Q: The target is the cyanophage baseplate Pam3 plug gp18 domain-containing protein from Bacillota, possibly just one domain of it. The binder is an antibody Fv.

Target sequence: MRDRIIVKKELIPYGFNIALGKDKFNMRFAYNKRADLFTVSLYRDGKLLCHAEPIVYGVPLFRDIYESGVFPMPDIVPLDESGQEQAVTWENFGETVFLTIDNGK

Starting design: VH: QVQLVQSGAEVKKPGSSVKVSCKASGYTFTDYSMHWVRQAPGQGLEWMGEIFIVDGFADYNQRFKGRVTITADESTSTAYMELSSLRSEDTAVYYCARPNKKYGSSDMIWGQGTLVTVSS VL: DIVMTQTPLSLSVTPGQPASISCRSSQSLVNSYGNTFLHWYLQKPGQSPQLLIYEVSNRASGVPDRFSGSGSGTDFTLKISRVEAEDVGVYYCMQDFENPYTFGQGTKLEIK

In silico complex, binder last:
């Protein structure tokens, strides 16, 4: 079972500081009601790295813009580890679908 | 060079509002958040809030309970802090501060400060 | 809110002698990954604050090695091994673990 980044959807839009490895990041979450789509913006050391990355089931965050030494090293993947869900939705985010941390397993 | 230049000192009456500006130069304004911190005379530092400029969202210190509004204008590279319903206790130097990526998120580049005096 | 408590609030030190400043937080500043969000600043007379130590023990660039930080959880210490005249000012501990970010009351360091 993977580690998880806990997002409290009731508080969105909001964010928090999180350390991933030795680097401190700030993640800021938003929700597009029309599209039923969560997004995350990523800051490293107060600098914006990515604005409004879509949180898509099974798709590692930041993969299209990844830079070694700049972005979080572990894959962050929105998943239901029980395998029951197929998408990230308002109803299931933080309930059955979580932002999981994949350390290369 | 990165610079944060704040508006000049202000004298205000209790119950009024003040809006302090912070003009940024020397970097891409949307790349960094902006903090506001104040320091009453002879007192320590108090964090007021932070705006994430590209997102337009601000996080506030609850102590100010709806009296503070932090905004930014991307077209002029200027951040603003507005404090309403002023009290004598709000007399302080108000700073804007931007994270300095050189040393991680805790290091800041500070504006010169803006003295706001609240007196009748 | 996380309360940051510094002791002492004032120090008067002979040049060349050591100094030590304590900071206690009302809650742990350690996240679930073991990182500690405690930092030390110096505000020299007439200046804005400048970073000395980040994440407990890491010196910012340009900070002399006579400054060191230590501690864990809720108890933290800034040490100056040999105080010099340029060290005069007010020292603050600060947490950015959670909103609102908070500072200690400050410790004023003076030369005897």
């Amino acid at each position: 079972m993977r580690d998880r980044i806990i997002v409290k959807k009731e508080l969105i839009p909001y964010g928090f500081n999180i350390a991933l490895g030795k680097d401190k990041f700030n993640m800021r979450f938003a929700y597009n009601k029309r599209a039923d789509l969560f997004t995350v913006s990523l800051y490293r050391d107060g600098k914006l790295l990515c604005h409004a990355e879509p949180i898509v089931y099974g798709v590692p965050l930041f993969r299209d813009i990844y830079e070694s030494g700049v972005f979080p090293m572990p894959d962050i993947v929105p998943l239901d580890e029980s395998g029951q869900e197929q998408a990230v939705t308002w109803e299931n985010f933080g309930e059955t679908v979580f932002l999981t941390i994949d350390n290369g397993k | 060079q990165v610079q944060l230049v704040q508006s000049g000192a202000e004298v205000k009456k209790p119950g009024s509002s003040v809006k302090v500006s912070c003009k940024a130069s020397g970097y891409t304004f949307t790349d960094y958040s902006m903090h506001w911190v104040r320091q009453a005379p002879g007192q320590g530092l108090e964090w007021m809030g932070e705006i994430f400029i590209v997102d337009g969202f601000a996080d506030y210190n609850q102590r100010f309970k709806g009296r503070v509004t932090i905004t930014a204008d991307e077209s002029t590279s200027t951040a603003y802090m507005e404090l309403s319903s002023l009290r004598s206790e709000d007399t302080a130097v108000y700073y804007c501060a931007r994270p300095n990526k050189k040393y991680g998120s805790s290091d800041m580049i500070w504006g010169q400060g803006t003295l706001v005096t609240v007196s009748s | 809110d996380i309360v940051m408590t510094q002791t002492p609030l004032s120090l008067s030190v002979t040049p060349g002698q050591p100094a030590s400043i304590s900071c206690r937080s009302s809650q742990s500043l350690v996240n679930s990954y073991g990182n500690t969000f405690l930092h030390w600043y110096l505000q020299k007379p007439g200046q804005s604050p400048q970073l000395l130590i980040y994440e407990v023990s890491n010196r910012a660039s340009g900070v002399p090695d006579r400054f060191s930080g230590s501690g864990s959880g809720t108890d933290f210490t800034l040490k100056i091994s040999r105080v010099e005249a340029e060290d005069v000012g007010v020292y603050y501990c600060m947490q950015d673990f959670e909103n609102p970010y908070t500072f200690g009351q400050g410790t004023k360091l003076e030369i005897k």

How does this design sit on the target?

A: Every structure and outcome here is a computed prediction, untested by experiment. Numbering runs sequentially along each chain, and binder residues are marked VH or VL.

In CDR-H2, VH Phe52 rests against target Asn26, Arg28 and Tyr43, VH Phe57 meets target Pro13, and VH Asp59 forms a salt bridge with target Arg28. CDR-H1 and CDR-H3 cover the target stretch from Asp45 to Leu48. VL Phe37 lies against target Lys24, which also forms a salt bridge with VL Asp96.

Q: What is the expected outcome of the first step, VL Asp96→Ser with VL Phe97→Leu?

A: Probably improved binding, and both substitutions enter the working design. VL position 96 gives up its salt bridge and a backbone hydrogen bond to target Asn17, making a backbone hydrogen bond to target Lys24 instead. VL Leu97 also bonds to that lysine through its backbone, whereas the phenylalanine has no lasting contact.

The Fv shifts as well. VH Val54 gains a backbone hydrogen bond to target Tyr43, VH Asp55 takes over from VH Asp59 at target Arg28, and VH Lys101 moves away from the like charge of target Lys47. The gain may come from this new seating, and neither substitution can be credited alone.

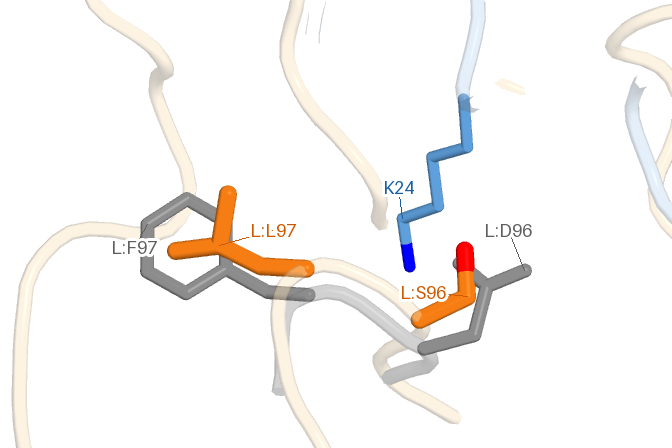
VL Asp96→Ser and VL Phe97→Leu near target Lys24, with the old binder laid onto the new pose, old side chains in gray, new ones in orange and the target in blue. Throughout, dashed lines are the polar contacts of just the one model drawn; the discussion ignores those that don't recur across predictions.

Q: Is the VH Tyr103→Trp variant a stronger binder than the working design?

A: No, it is predicted to be about equivalent, so the tyrosine stays. In CDR-H3, tyrosine lies against target Arg44 and Val70, while tryptophan lies against target Arg44, Asp45 and Lys47. Either ring can cover the long carbon stems of basic side chains, which may be why the exchange is tolerated.

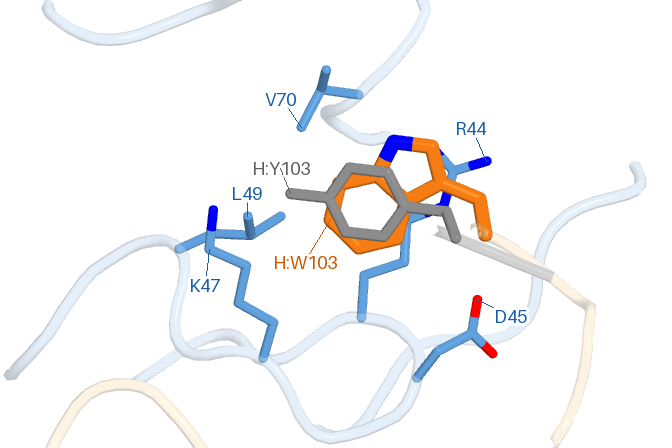
VH Tyr103→Trp with target Arg44, Asp45, Lys47, Leu49 and Val70.

Q: Give a verdict on VH Phe52→Asn with VL Leu97→Gln: tighter, looser or the same?

A: Looser, by prediction, and neither is kept. VH Asn52 offers a hydrogen bond to target Tyr43 in place of the ring's broad contact with target Asn26, Arg28 and Tyr43. VL Gln97 loses the backbone bond to target Lys24 and only grazes target Phe16 and Asn17 as the Fv moves. Lost aromatic packing is a plausible cause, but this step cannot separate the substitutions.

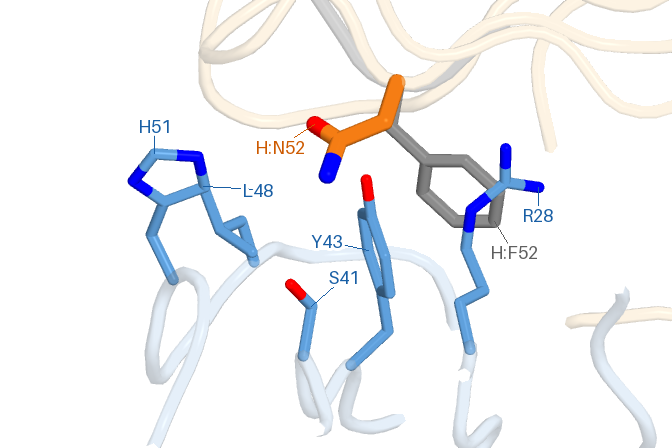
VH Phe52→Asn near target Arg28, Ser41 and Tyr43, with the old binder laid onto the new pose.

Q: Is VH Phe52→Gly with VH Tyr103→Asn an improvement?

A: No, it is a large predicted setback, and the pair is dropped. The variant cannot be placed reliably on the target, so its contacts are unknown. It removes both the ring on target Asn26, Arg28 and Tyr43 and the ring on target Arg44 and Val70, which may leave too little surface to hold the Fv in place.

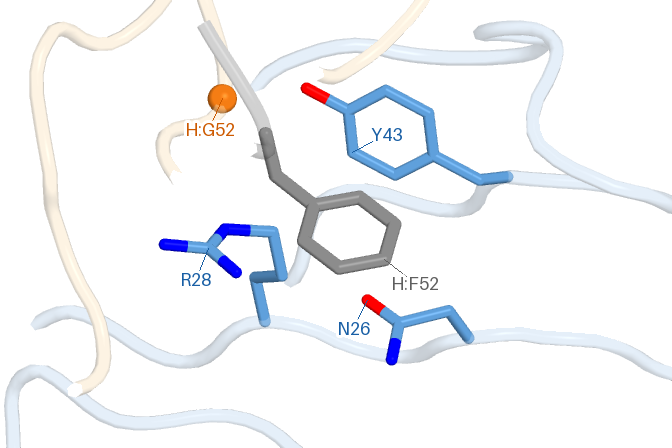
VH Phe52→Gly with target Asn26, Arg28 and Tyr43.

Q: What should be expected from VH Pro99→Ala?

A: Probably much diminished binding, so the proline remains. It sits against target Gly46, while the alanine variant finds no dependable binding position. A target glycine allows a close approach, and proline restricts its own backbone, so it may both fill that spot and shape CDR-H3.

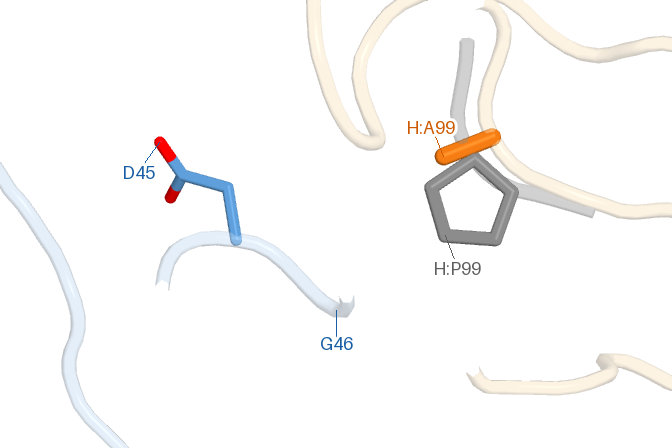
VH Pro99→Ala beside target Asp45 and Gly46, with the variant laid onto the earlier design's pose.

Q: Does VH Gly104→Pro make a stronger binder?

A: No, a far weaker one in the prediction, and it is set aside. The glycine backbone hydrogen-bonds to target Asp45, whereas proline merely rests against that residue. The backbone bond from VH Val54 to target Tyr43 also disappears. Proline has no amide hydrogen to donate and cannot adopt many of glycine's conformations, and either limitation could explain the loss.

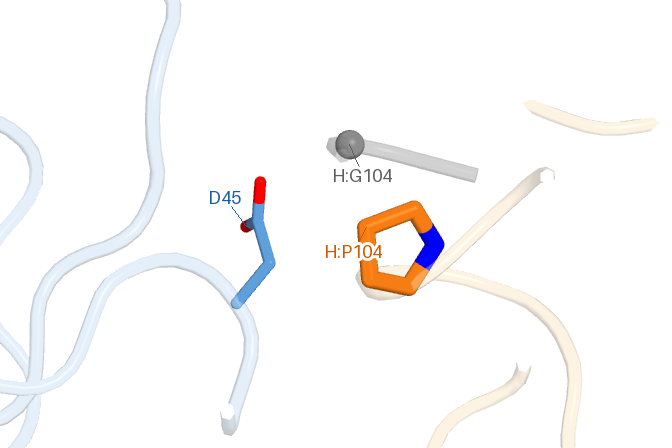
VH Gly104→Pro beside target Asp45, with the old binder laid onto the new pose.

Q: Tighter, looser or the same for VH Phe57→Leu?

A: Much tighter, as modelled, and leucine joins the working design. Both side chains contact target Pro13, so the contacts do not explain the large gain. A smaller, branched side chain may simply fit more comfortably against the proline ring.

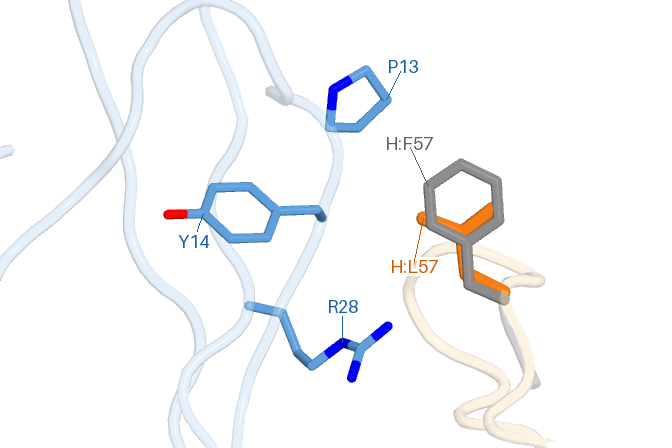
VH Phe57→Leu with target Pro13, Tyr14 and Arg28.

Q: Does VL Asn31→Tyr improve on that?

A: No, predicted binding is on par, and asparagine is retained. In CDR-L1, it only brushes target Ala19 and Gly21. Tyrosine hydrogen-bonds to the backbone of target Ile18 and Ala19 and also reaches target Asp23 and Lys24.

Meanwhile, VH Ile53 and VH Val54 lose their backbone bonds to target Tyr43, and VH Asp55 gains bonds to target Ser41 and Tyr43. These changes may cancel out, so richer local contact need not mean a better design.

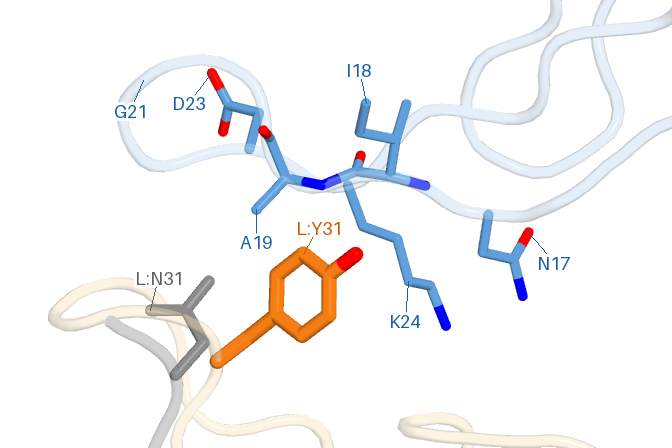
VL Asn31→Tyr with target Ile18, Ala19, Gly21, Asp23 and Lys24.

Q: What is the likely outcome of VL Tyr33→Val with VL Asn35→Asp?

A: Probably a large loss of binding, and neither carries forward. In the working design, VL Tyr33 spans target Ala19, Leu20 and Gly21, while VL Asn35 hydrogen-bonds to the backbone of target Lys22. In the repositioned variant, valine touches target Ile18, and aspartate touches target Ala19 without that bond. Valine covers less of the loop, and aspartate lacks asparagine's donor group, so either could be responsible.

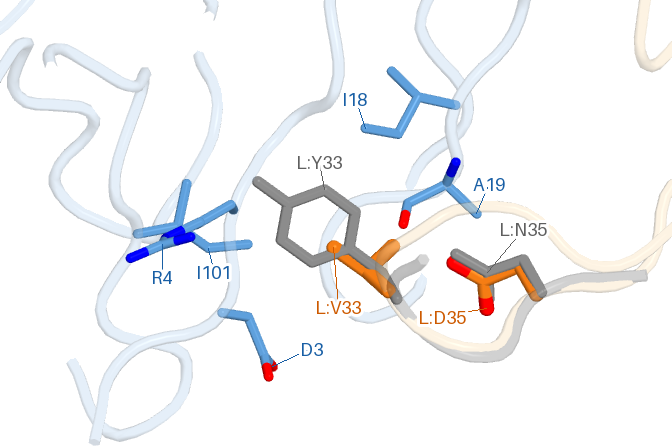
VL Tyr33→Val and VL Asn35→Asp near target Ile18, Ala19 and Ile101, with the old binder laid onto the new pose.

Q: Is the VL Asn99→Thr variant stronger?

A: No, it is computed to be far weaker and is discarded. The asparagine only skims target Asn17, and threonine makes no consistent contact, which hardly explains such a drop. However, the Fv shifts, losing the backbone bonds from VH Ser33 to target Gly46 and from VH Ile53 to target Tyr43. A beta-branched residue might reshape CDR-L3 and disturb the whole fit.

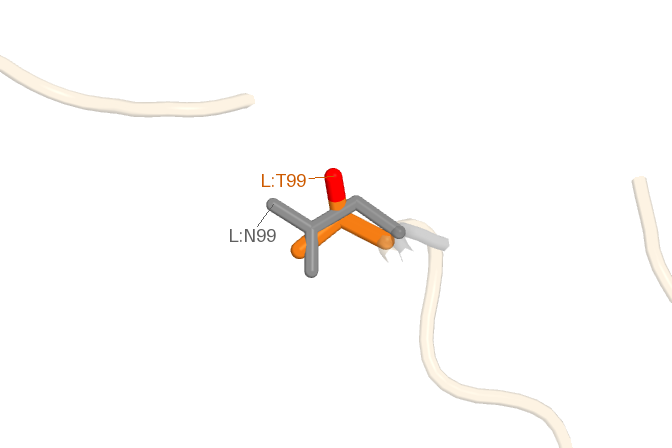
VL Asn99→Thr, with the old binder laid onto the new pose and no target residue close enough to draw.

Q: What is the verdict on VL Tyr101→His?

A: Looser binding is predicted, so tyrosine stays. In the working design it hydrogen-bonds to target Lys24, which histidine scarcely reaches. The shorter side chain probably cannot put an acceptor where the tyrosine hydroxyl sits.

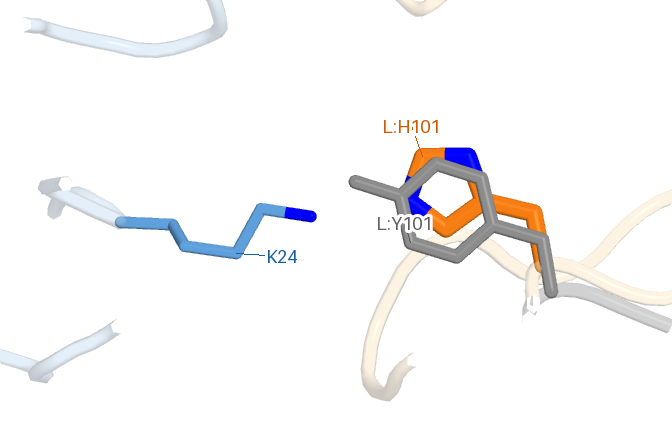
VL Tyr101→His beside target Lys24.

Q: Is VH Ser33→Arg with VL Tyr101→Asp an improvement over the working design?

A: No, it is predicted to be much worse, and both are left behind. The original residues bond to the backbone of target Gly46 and to target Lys24, respectively, but the variant has no trustworthy placement to compare. Arginine may crowd a close backbone pairing, and aspartate may be too short to reach the lysine despite its opposite charge. Their separate effects are unknown.

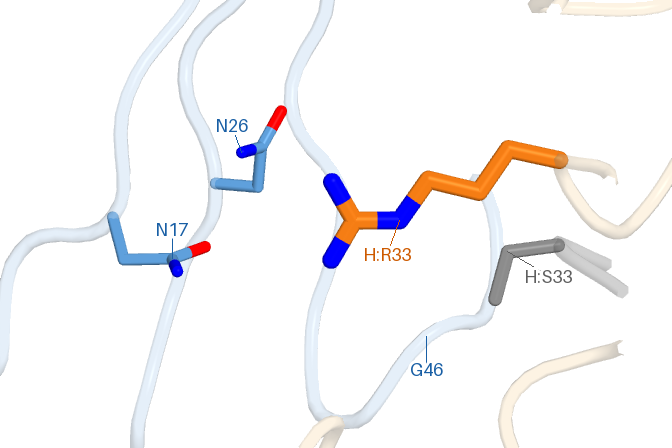
VH Ser33→Arg with target Asn17, Asn26 and Gly46.

Q: What is the expected outcome of VH Phe52→Gln?

A: Probably diminished binding, so phenylalanine is kept. Glutamine still contacts target Arg28 and Tyr43 and adds hydrogen bonds to target Ser41 and Tyr43. But it leaves target Asn26, and the Fv moves, breaking the backbone bonds of VH Ser33, VH Ile53 and VH Val54. This substitution isolates the position and agrees with the asparagine and glycine variants, suggesting that the broad ring matters more than added polar bonds.

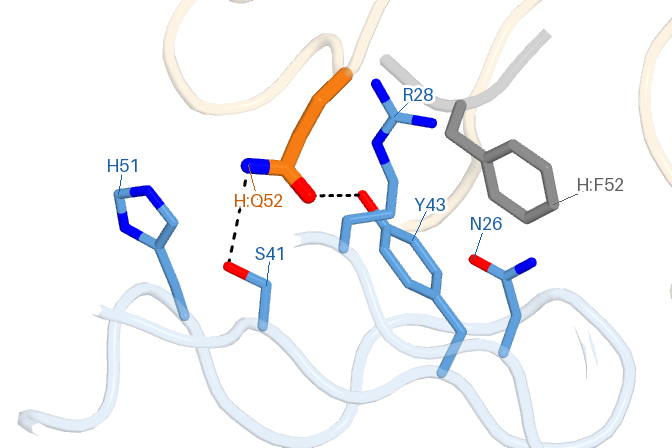
VH Phe52→Gln with target Asn26, Arg28, Ser41, Tyr43 and His51.

Q: Does VH Thr30→Ile with VH Asp55→Tyr give a stronger binder?

A: No, a much weaker one is expected, and the working design is unchanged. Either residue at VH position 30 makes only glancing contact with target Tyr43 and Leu48. VH Tyr55 lies against target Arg28 and Ser41 but cannot keep the aspartate's salt bridge to that arginine. The lost charge pairing is the likelier cause, though it is not isolated.

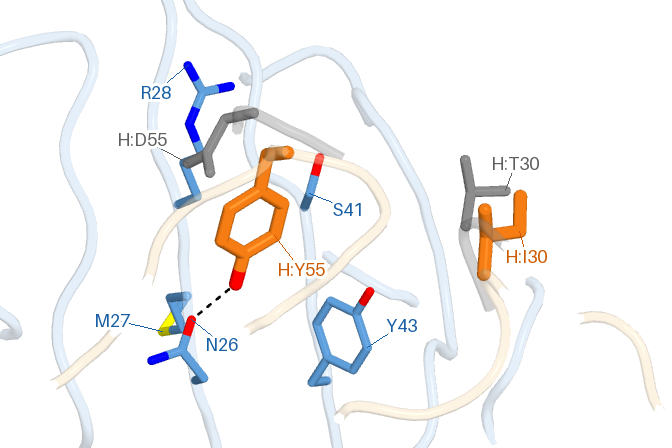
VH Asp55→Tyr and VH Thr30→Ile with target Asn26, Arg28, Ser41 and Tyr43.

Q: And VH Leu57→Glu with VL Leu97→Trp: tighter, looser or the same?

A: About the same in the prediction, so both leucines stay. VH Glu57 keeps the contact with target Pro13 and adds a salt bridge to target Arg28. VL Leu97 by now only grazes target Lys24, as does tryptophan. The new salt bridge may be offset by the loss of the VH Ile53 and VH Val54 backbone bonds to target Tyr43, or the substitutions may offset each other.

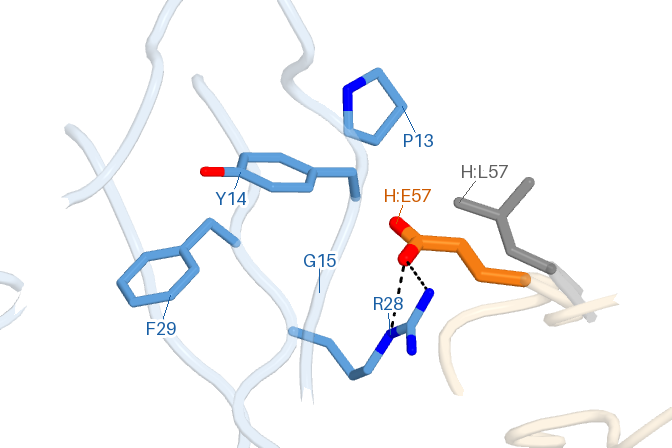
VH Leu57→Glu with target Pro13, Tyr14 and Arg28.

Q: Which design is best overall?

A: The one carrying VL Asp96→Ser, VL Phe97→Leu and VH Phe57→Leu. It is predicted to bind far better than the start, with a confidently modelled interface.

Final design: VH: QVQLVQSGAEVKKPGSSVKVSCKASGYTFTDYSMHWVRQAPGQGLEWMGEIFIVDGLADYNQRFKGRVTITADESTSTAYMELSSLRSEDTAVYYCARPNKKYGSSDMIWGQGTLVTVSS VL: DIVMTQTPLSLSVTPGQPASISCRSSQSLVNSYGNTFLHWYLQKPGQSPQLLIYEVSNRASGVPDRFSGSGSGTDFTLKISRVEAEDVGVYYCMQSLENPYTFGQGTKLEIK

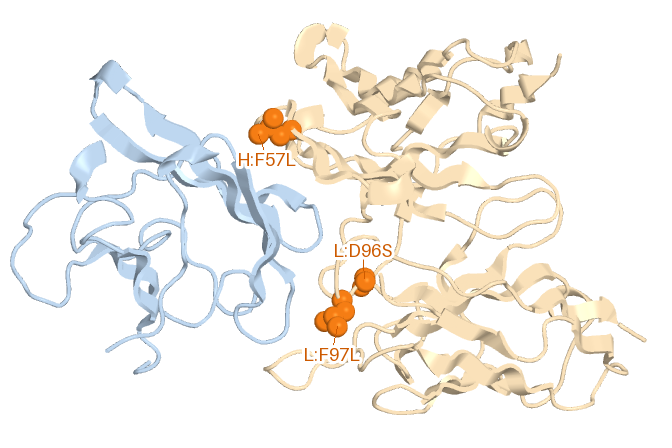
The whole final complex, with the target in pale blue, the binder in pale orange and side chains that differ from the start as orange spheres.

Q: What does this target want from a binder?

A: On the target strands bearing Asn26, Arg28 and Tyr43, the predictions favor the aromatic VH Phe52 and probably the negative charge of VH Asp55. Against target Pro13, they prefer leucine to phenylalanine at VH position 57, with glutamate tolerated in a paired substitution.

Around target Arg44 to Leu48, they favor VH Pro99, VH Gly104 and an aromatic residue at VH position 103, alongside backbone pairing by VH Asp31 and VH Ser33. From target Ala19 to Lys24, they favor the ring of VL Tyr33 together with the amide of VL Asn35, the reach of VL Tyr101, and VL Ser96 paired with VL Leu97.

They argue against small or polar replacements for VH Phe52, alanine at VH position 99, proline at VH position 104, threonine at VL position 99, and shortening VL Tyr101. New side-chain bonds bring no predicted gain in variants that give up the CDR-H2 backbone bonds to target Tyr43.